Engineer: The target is a SnoaL-like domain-containing protein from Fulvivirgaceae.

Target sequence: MKPTYTFILFFAITACTSSNDKQQQNIATIQNMFDAFNKHQWQTMSEYYIERASFLDPSFGKDYVIKTRKQTTDKYAEMQKLFPDIHDEVIALYPSGDIVTAEFISTGTLNDSISFKLPIVAVFTLKDGKIIRDATYYDQENP

Starting minibinder: DEERLERLAEKAREAAEEAVEAIKERLGPDDLDTEIKERRKGDDIIVTLTVVYFDDDDDDVPKTLKFTFVVEEDDDHVRFLPFRFQFYDEDD

Predicted complex (target, then binder):
């Protein structure tokens, strides 16, 4: 009588606590990733991802692609050459299960007359405290 | 209306040429090739600037930057929104 009833109650309580803690950890991971991005610490930023993460981004076309941490760090090192002040201003983070959705505004300056200000939504999927999938959406015009 | 679009297109070409010069200055201009395309979409001018280059660390794989933006009059400025980066690798 005692073992079965006791185990069921304990399991239910543990499940609720674990779900809330995971969402908070996922938010912290995404915030820390953006903080590293904004310090232009590309290697540190890339380490919030798994080694071969899946990316959706208009700059990569219409399909998910696999990028390594090295490919990610090399990309942003080149972007920093063009836009030394590149910055992602986080507006909001929305957790849901293993997902964090971010609203942010990306800015950068090429010269005195030419700059960008780009509203972005990114959907991050996390597993074991790392980003496994990064789906980024923004408006663009492309031929 | 047509006269306005022609003036906006001229401003767009000038801004894109300034962008090319800034990119050359920051990337180093060796083997840098550029193309500026513009088209009209309603009352807007759409500009695509494509830059192809080889960086010093990579021997034979070209990199492509592609900027696409809507050109709008805002006082005395042309705004670049939105734009696209592409870095080609073996998969591209």
């Amino acid at each position: 009588m005692k073992p079965t009833y006791t185990f069921i109650l304990f399991f239910a309580i543990t499940a609720c606590t674990s779900s809330n803690d995971k969402q908070q950890q996922n938010i912290a991971t995404i915030q820390n990733m953006f903080d590293a991005f904004n310090k232009h610490q590309w290697q540190t930023m890339s380490e919030y991802y798994i080694e071969r993460a899946s990316f959706l981004d208009p700059s990569f076309g219409k399909d998910y692609v696999i990028k390594t941490r090295k490919q990610t760090t090399d990309k942003y090192a080149e972007m920093q050459k063009l836009f030394p002040d590149i910055h992602d201003e986080v507006i909001a983070l929305y957790p849901s299960g293993d997902i964090v959705t971010a609203e942010f505004i990306s800015t950068g300056t090429l010269n005195d007359s030419i700059s960008f200000k780009l509203p972005i939504v990114a959907v991050f999927t996390l597993k074991d405290g790392k980003i496994i999938r990064d789906a980024t959406y923004y408006d663009q015009e492309n031929p | 209306d047509e006269e306005r679009l022609e003036r906006l297109a001229e401003k767009a070409r000038e801004a894109a040429e300034e962008a090319v010069e800034a990119i050359k200055e920051r990337l180093g201009p060796d083997d840098l090739d550029t193309e500026i395309k513009e088209r009209r979409k309603g009352d807007d001018i759409i500009v695509t600037l494509t830059v192809v280059y080889f960086d010093d660390d990579d021997d034979d794989v070209p990199k492509t930057l592609k900027f696409t933006f809507v050109v709008e009059e805002d006082d005395d400025h042309v705004r670049f929104l939105p734009f696209r980066f592409q870095f080609y690798d073996e998969d591209d």

Analyst: All structures and binding effects here are computed, not measured, and may be mistaken.

Engineer: The first trial puts L27S in the binder's first helix, and F83M and F85L in its fourth strand. What happens?

Analyst: Predicted affinity is about unchanged. Binder Leu27 lay against target Lys81 and Leu82, which serine lets go. As the pose shifts, binder residue 83 trades target Phe83 and Phe116 for a backbone hydrogen bond with Glu141, while residue 85 leaves target Met79 and Phe83 for Ser59 and Gln140. The new contacts may offset the lost ones. The starting design remains the template.

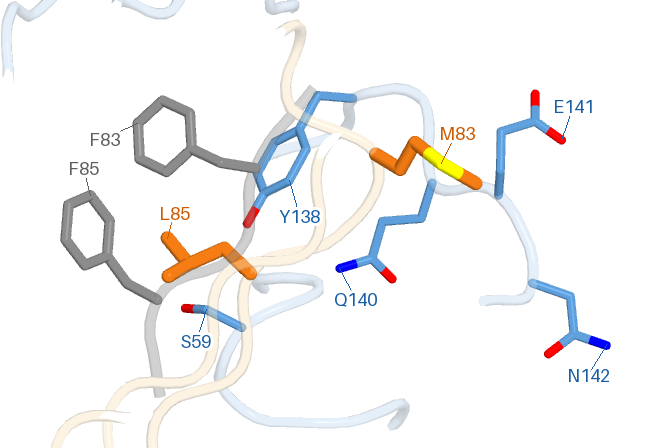
F83M and F85L near target Ser59, Gln140 and Glu141, with the old binder laid onto the new pose, old side chains gray, new ones orange and target residues blue. In every panel, a dashed line is a polar contact in that particular model; the discussion ignores those that don't recur across predictions.

Engineer: What about A15V in the first helix, with T48H in the second strand?

Analyst: That pair comes out ahead in the prediction and becomes the template. Binder Thr48 had no steady partner, but histidine reaches target Pro143, plausibly because its ring offers proline a flat surface. Binder Val15 only grazes target Ile114, as alanine did. Binder Glu18 also gains a hydrogen bond to target Asn111. Neither replacement can take sole credit.

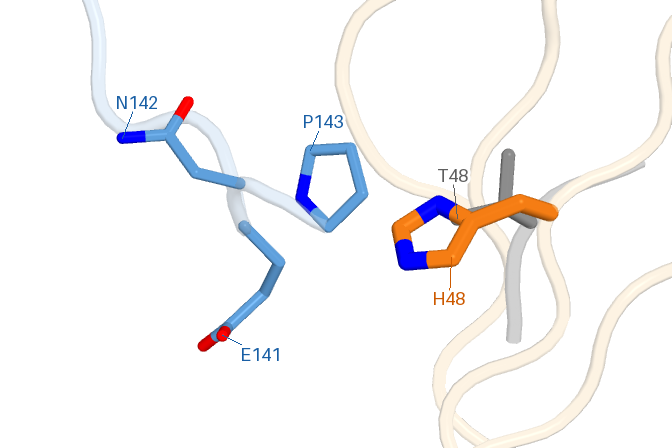
T48H beside target Glu141, Asn142 and Pro143.

Engineer: And A19I in the first helix, F67E in the third strand and R84K in the fourth?

Analyst: Predicted affinity falls, so the template stays. Binder Ile19 presses on target Leu110, which alanine only brushed, and binder Lys84 keeps target Ser59 while adding a hydrogen bond to Gln140. However, binder Phe67 lightly touched target Leu82 and Phe83, and glutamate makes no steady contact. A charge beside that hydrophobic patch may be costly, as may binder Arg26 losing its bond to the target's Thr109 backbone.

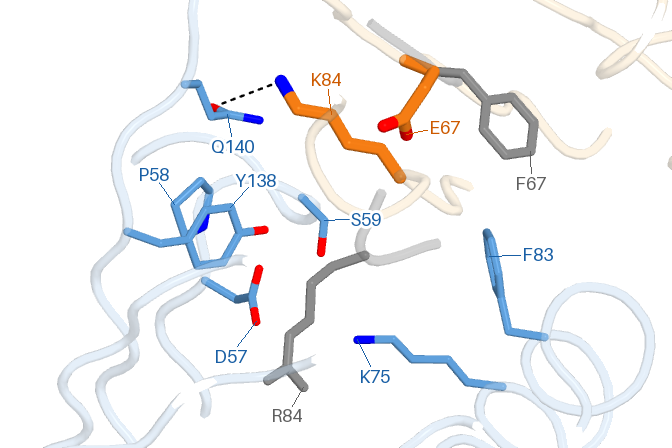
R84K and F67E with target Ser59, Phe83 and Gln140.

Engineer: How does F80Q in the fourth strand fare, with E90N in the tail?

Analyst: The combination is predicted to be neutral and is not kept. Binder Phe80 nestles against target Phe83, Ile114, Ser115 and Phe116, pairing its backbone with Ser115. Glutamine merely skims the last two, and binder residue 90 has no steady partner either way. The contacts do not explain why so much can go at so little cost.

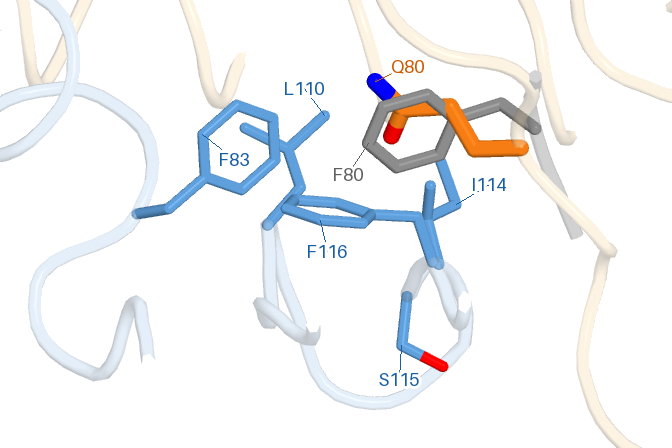
F80Q among target Phe83, Ile114, Ser115 and Phe116.

Engineer: Suppose the second strand takes I45V, and the fourth takes L81V and R84N?

Analyst: The prediction shows no real change, and the template stands. Binder residue 45 stays off the interface, and shortening binder Leu81 removes its contact with target Glu141. Binder residue 84 exchanges packing on target Ser59 for a hydrogen bond to Gln140, so this polar edge seems to accept different arrangements.

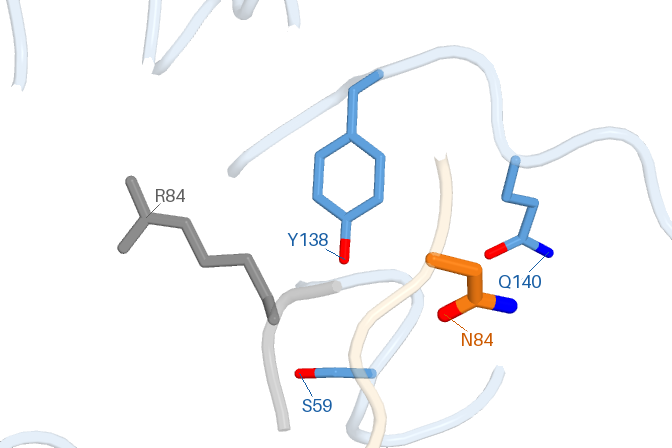
R84N near target Ser59, Tyr138 and Gln140, with the old binder laid onto the new pose.

Engineer: What do A19K and L27N, both in the first helix, do?

Analyst: They bring a large predicted loss and are dropped. Binder Ala19 sat just beside target Leu110 and Ile114, and binder Leu27 rested on target Glu78, Lys81 and Leu82. The variant has no reliable placement, so its contacts are unknown. Serine was tolerated at 27, which casts suspicion on a long, charged lysine facing hydrophobic residues.

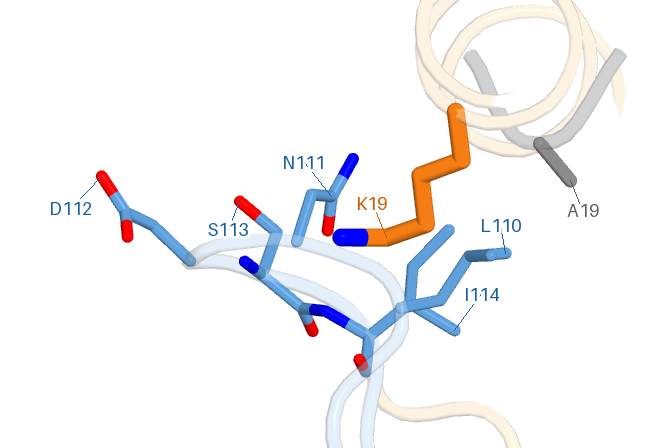
A19K near target Leu110 and Ile114, with the variant laid onto the earlier design's pose.

Engineer: Next come R26V in the first helix, H48M in the second strand and F85Y in the fourth.

Analyst: This variant is expected to be a much weaker binder, leaving the template in place. Binder Arg26 hydrogen-bonds to the backbone of target Leu82, Thr109 and Leu110. Valine has no side-chain donors and only rests against target Lys81 and Leu82. Binder Met48 still meets target Pro143, while residue 85, now tyrosine, leaves target Met79 and Leu82 to lie against Lys75 and Glu78. Losing arginine's bonds is a likely cause, though it is not isolated.

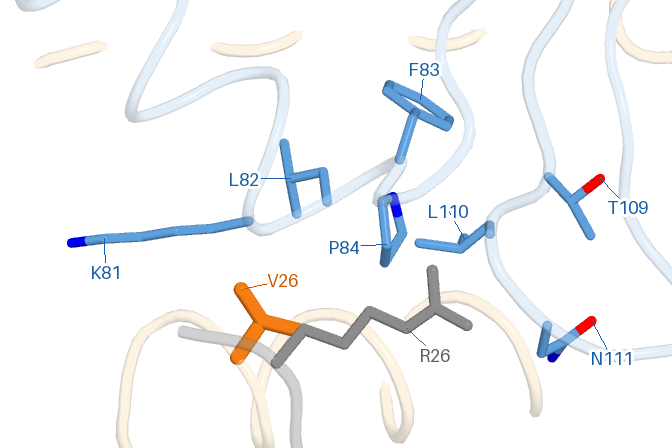
R26V facing target Lys81, Leu82, Thr109 and Leu110.

Engineer: How about I23V in the first helix, K63S in the third strand and L81V in the fourth?

Analyst: Predicted affinity rises, and all three enter the template. Binder Val81 trades target Glu141 for Leu118, a better chemical match. Binder Phe69 gains target Leu110, and binder Phe87 gains target Met79. Meanwhile, binder residue 23 gives up most of its packing on target Leu82 and Leu110, and residue 63 loses its salt bridge to target Glu78. Smaller side chains may let the hydrophobic surfaces settle together, but L81V also appeared in a neutral trial, so it cannot simply be credited.

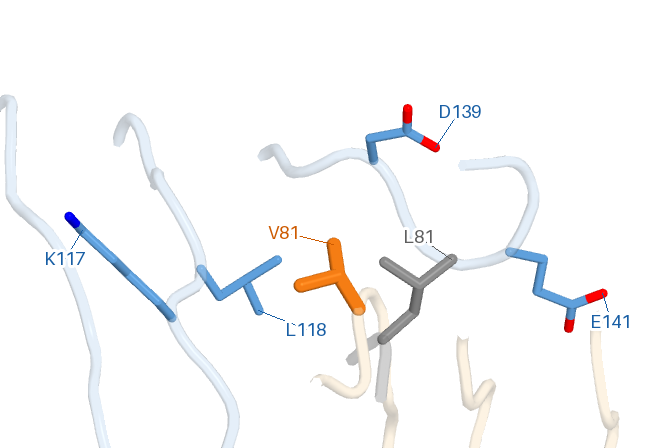
L81V near target Leu118 and Glu141.

Engineer: What follows from E18K and L27A in the first helix, plus F85L in the fourth strand?

Analyst: The design comes out far behind in the prediction and is set aside. Binder Glu18 hydrogen-bonded to target Asn111 and lay against Ile114, whereas lysine only brushes Asn111 and Ser113. Binder residue 27 loses target Lys81, and residue 85 keeps target Met79 but releases Leu82 and Phe83. Several grips loosen together, which may explain the drop.

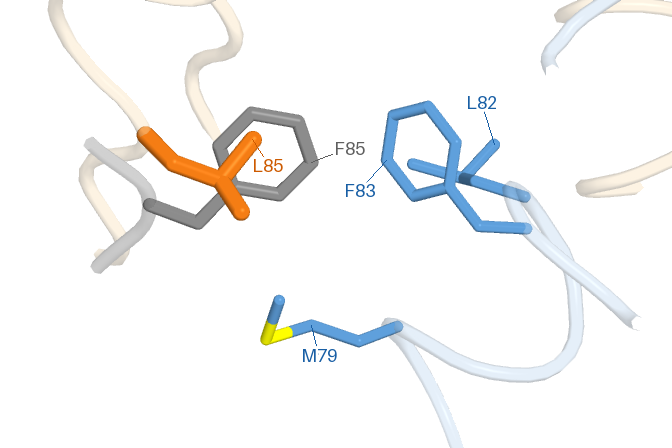
F85L beside target Met79, Leu82 and Phe83.

Engineer: And E18K and F85L again, this time with R79S in the fourth strand?

Analyst: Predicted affinity holds about level, so the template is unchanged. Binder Lys18 lacks the bond to target Asn111 but keeps Ile114. Binder Leu85 makes only glancing contacts, and residue 79 skims target Ser115 before and after. Binder Leu27, retained here, adds target Leu82. Its packing may matter more when residue 85 is weakened, though serine there was tolerated alongside F85L on the starting design.

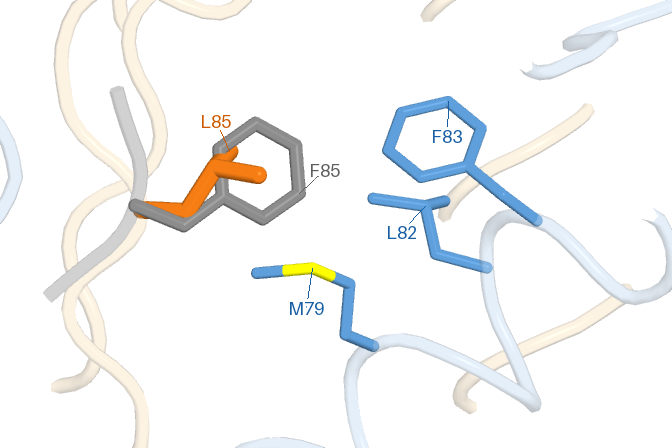
F85L with target Met79, Leu82 and Phe83.

Engineer: What about V78L and F83L, both in the fourth strand?

Analyst: They are predicted to be strongly deleterious and are not adopted. Binder Val78 forms backbone hydrogen bonds with target Ser113 and Ser115. With leucine, both disappear and the pose shifts. Valine's beta-branching favors an extended strand, which may support that pairing. Binder residue 83 moves from grazing target Tyr138 and Gln140 to resting on Phe116, apparently without compensating.

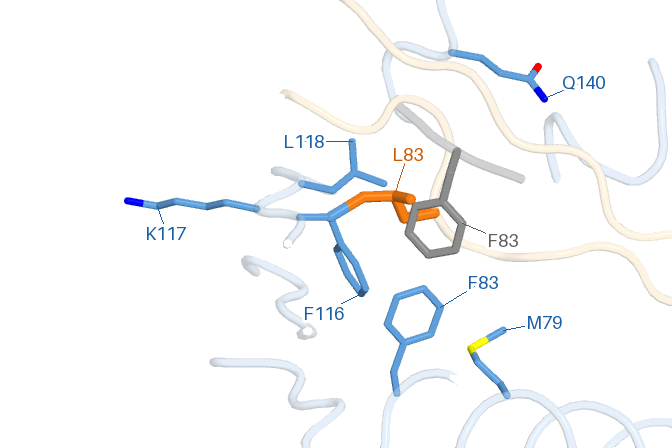
F83L near target Phe116, Leu118 and Gln140.

Engineer: How does R26Y in the first helix do with F83E in the fourth strand?

Analyst: Predicted affinity falls sharply, and both are discarded. No trustworthy arrangement emerges for the complex. Binder Arg26 bonded to the backbone of target Leu82 and Leu110, which tyrosine probably cannot do with a single hydroxyl. Binder Phe83 only brushed target Tyr138 and Gln140, but glutamate would bring a charge near the acidic Asp139 and Glu141 of the target. Either could contribute.

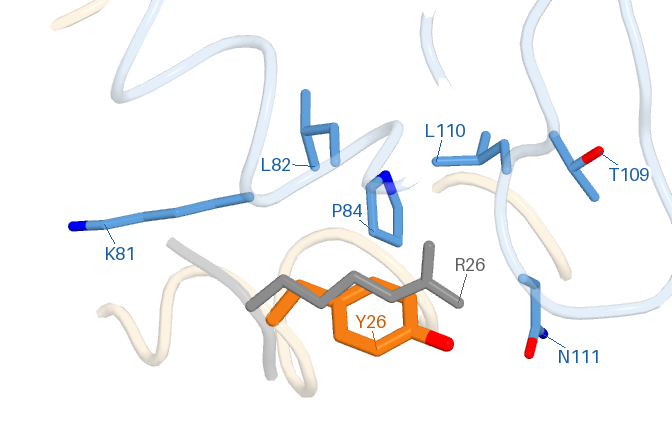
R26Y facing target Leu82, Thr109 and Leu110.

Engineer: What if H77Y, in the loop before the fourth strand, joins R79S and F83L?

Analyst: That is a predicted loss, so the template stays. Binder His77 leans on target Ser113 and hydrogen-bonds to Ser115. Tyrosine lies against target Asp112 and Ser113 without that bond, perhaps because its polar tip sits too far out. Binder residues 79 and 83 make only faint contacts before and after.

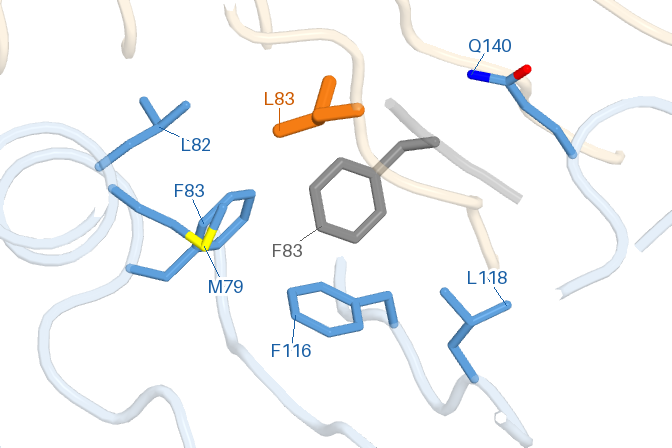
F83L with target Phe116, Leu118 and Gln140.

Engineer: And R39V in the first strand, with H48N in the second?

Analyst: The pair comes out well behind in the prediction and is not kept. Binder Arg39 lightly touched target Glu141 through Pro143, and binder His48 brushed Glu141. Valine just reaches target Pro143, and asparagine Asn142. Such faint contacts explain little. Removing positive charge near the target's acidic end may matter, and binder Phe69, Phe80 and Phe87 each lose a hydrophobic partner.

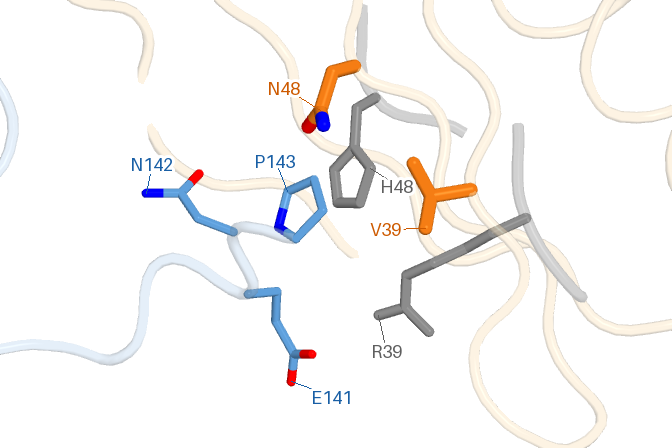
R39V and H48N beside target Glu141, Asn142 and Pro143.

Engineer: What happens when V78L is paired with F85L in the fourth strand?

Analyst: The result is expected to be a far weaker binder, and the template holds. Binder Leu78 touches target Ile114 but again lacks valine's backbone bonds to Ser113 and Ser115. Binder residue 85 slides from target Met79, Leu82 and Phe83 to Lys75 and Glu78. Since F85L has appeared in neutral trials and both V78L variants fare badly, disrupted strand pairing is the likelier cause.

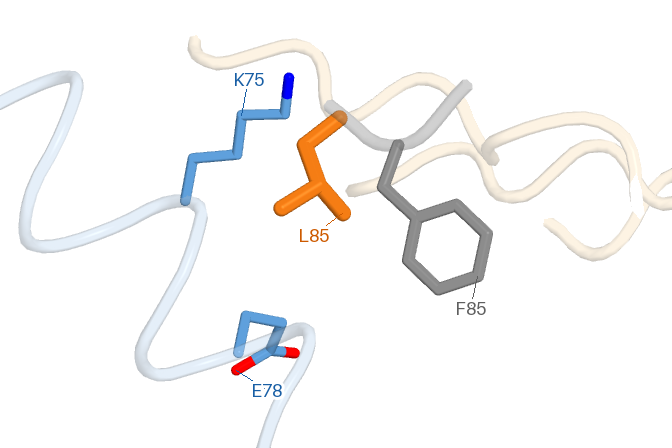
F85L near target Lys75 and Glu78, with the old binder laid onto the new pose.

Engineer: How do V15L and E18K in the first helix fare with H77Y in the loop?

Analyst: Predicted affinity declines, and none is carried forward. Binder Leu15 reaches target Ile114 more fully than valine, and binder residue 18 switches its hydrogen bond from target Asn111 to Ser113. Binder Tyr77 holds neither of histidine's partners, target Ser113 and Ser115, and neighboring Val78 loses its backbone bonds to both. Both H77Y variants fall behind, suggesting histidine helps position this strand.

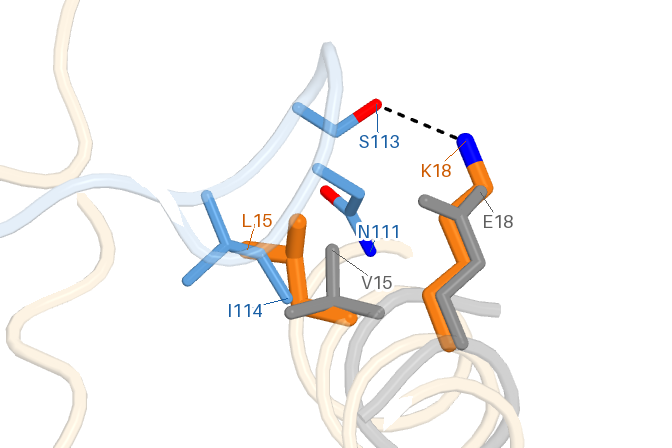
E18K and V15L near target Asn111, Ser113 and Ile114.

Engineer: Which design is best overall?

Analyst: The template carrying A15V, I23V, T48H, K63S and L81V comes out far ahead of the start in the prediction, with a confidently modelled interface.

Final sequence: DEERLERLAEKAREVAEEAVEAVKERLGPDDLDTEIKERRKGDDIIVHLTVVYFDDDDDDVPSTLKFTFVVEEDDDHVRFVPFRFQFYDEDD

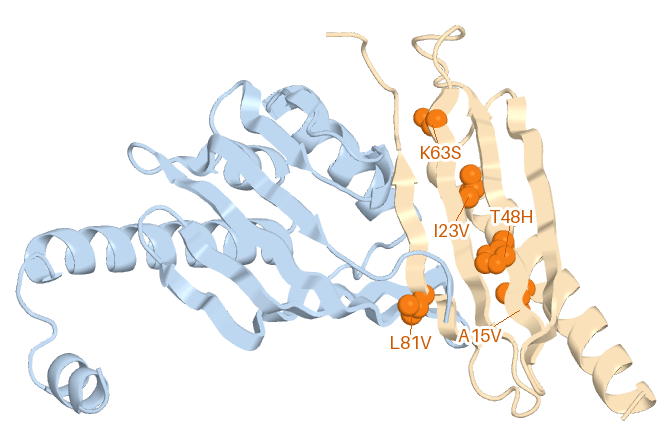
The whole final complex, with the target pale blue, the binder pale orange and side chains that differ from the start as orange spheres.

Engineer: What does this target want from a binder?

Analyst: The predictions favor a strand paired with target Ser113 and Ser115, with valine at binder position 78 and histidine at 77. They also favor arginine at binder 26, donating hydrogen bonds to the backbone of target Leu82 and Leu110.

Binder phenylalanines 69, 80, 85 and 87 cover the hydrophobic surface around target Met79, Leu82, Phe83, Leu110 and Ile114, while binder Val81 meets target Leu118. Positions 80 and 85 tolerate some substitution, as do the binder's polar contacts at 18 and 84.

The predictions favor keeping binder Ala19 small, and retaining Leu27, Arg39 and His48. They argue against leucine at 78, tyrosine at 77, losing arginine at 26, and charges at binder positions 19, 67 or 83. Each of these preferences is inferred from replacements made in combination.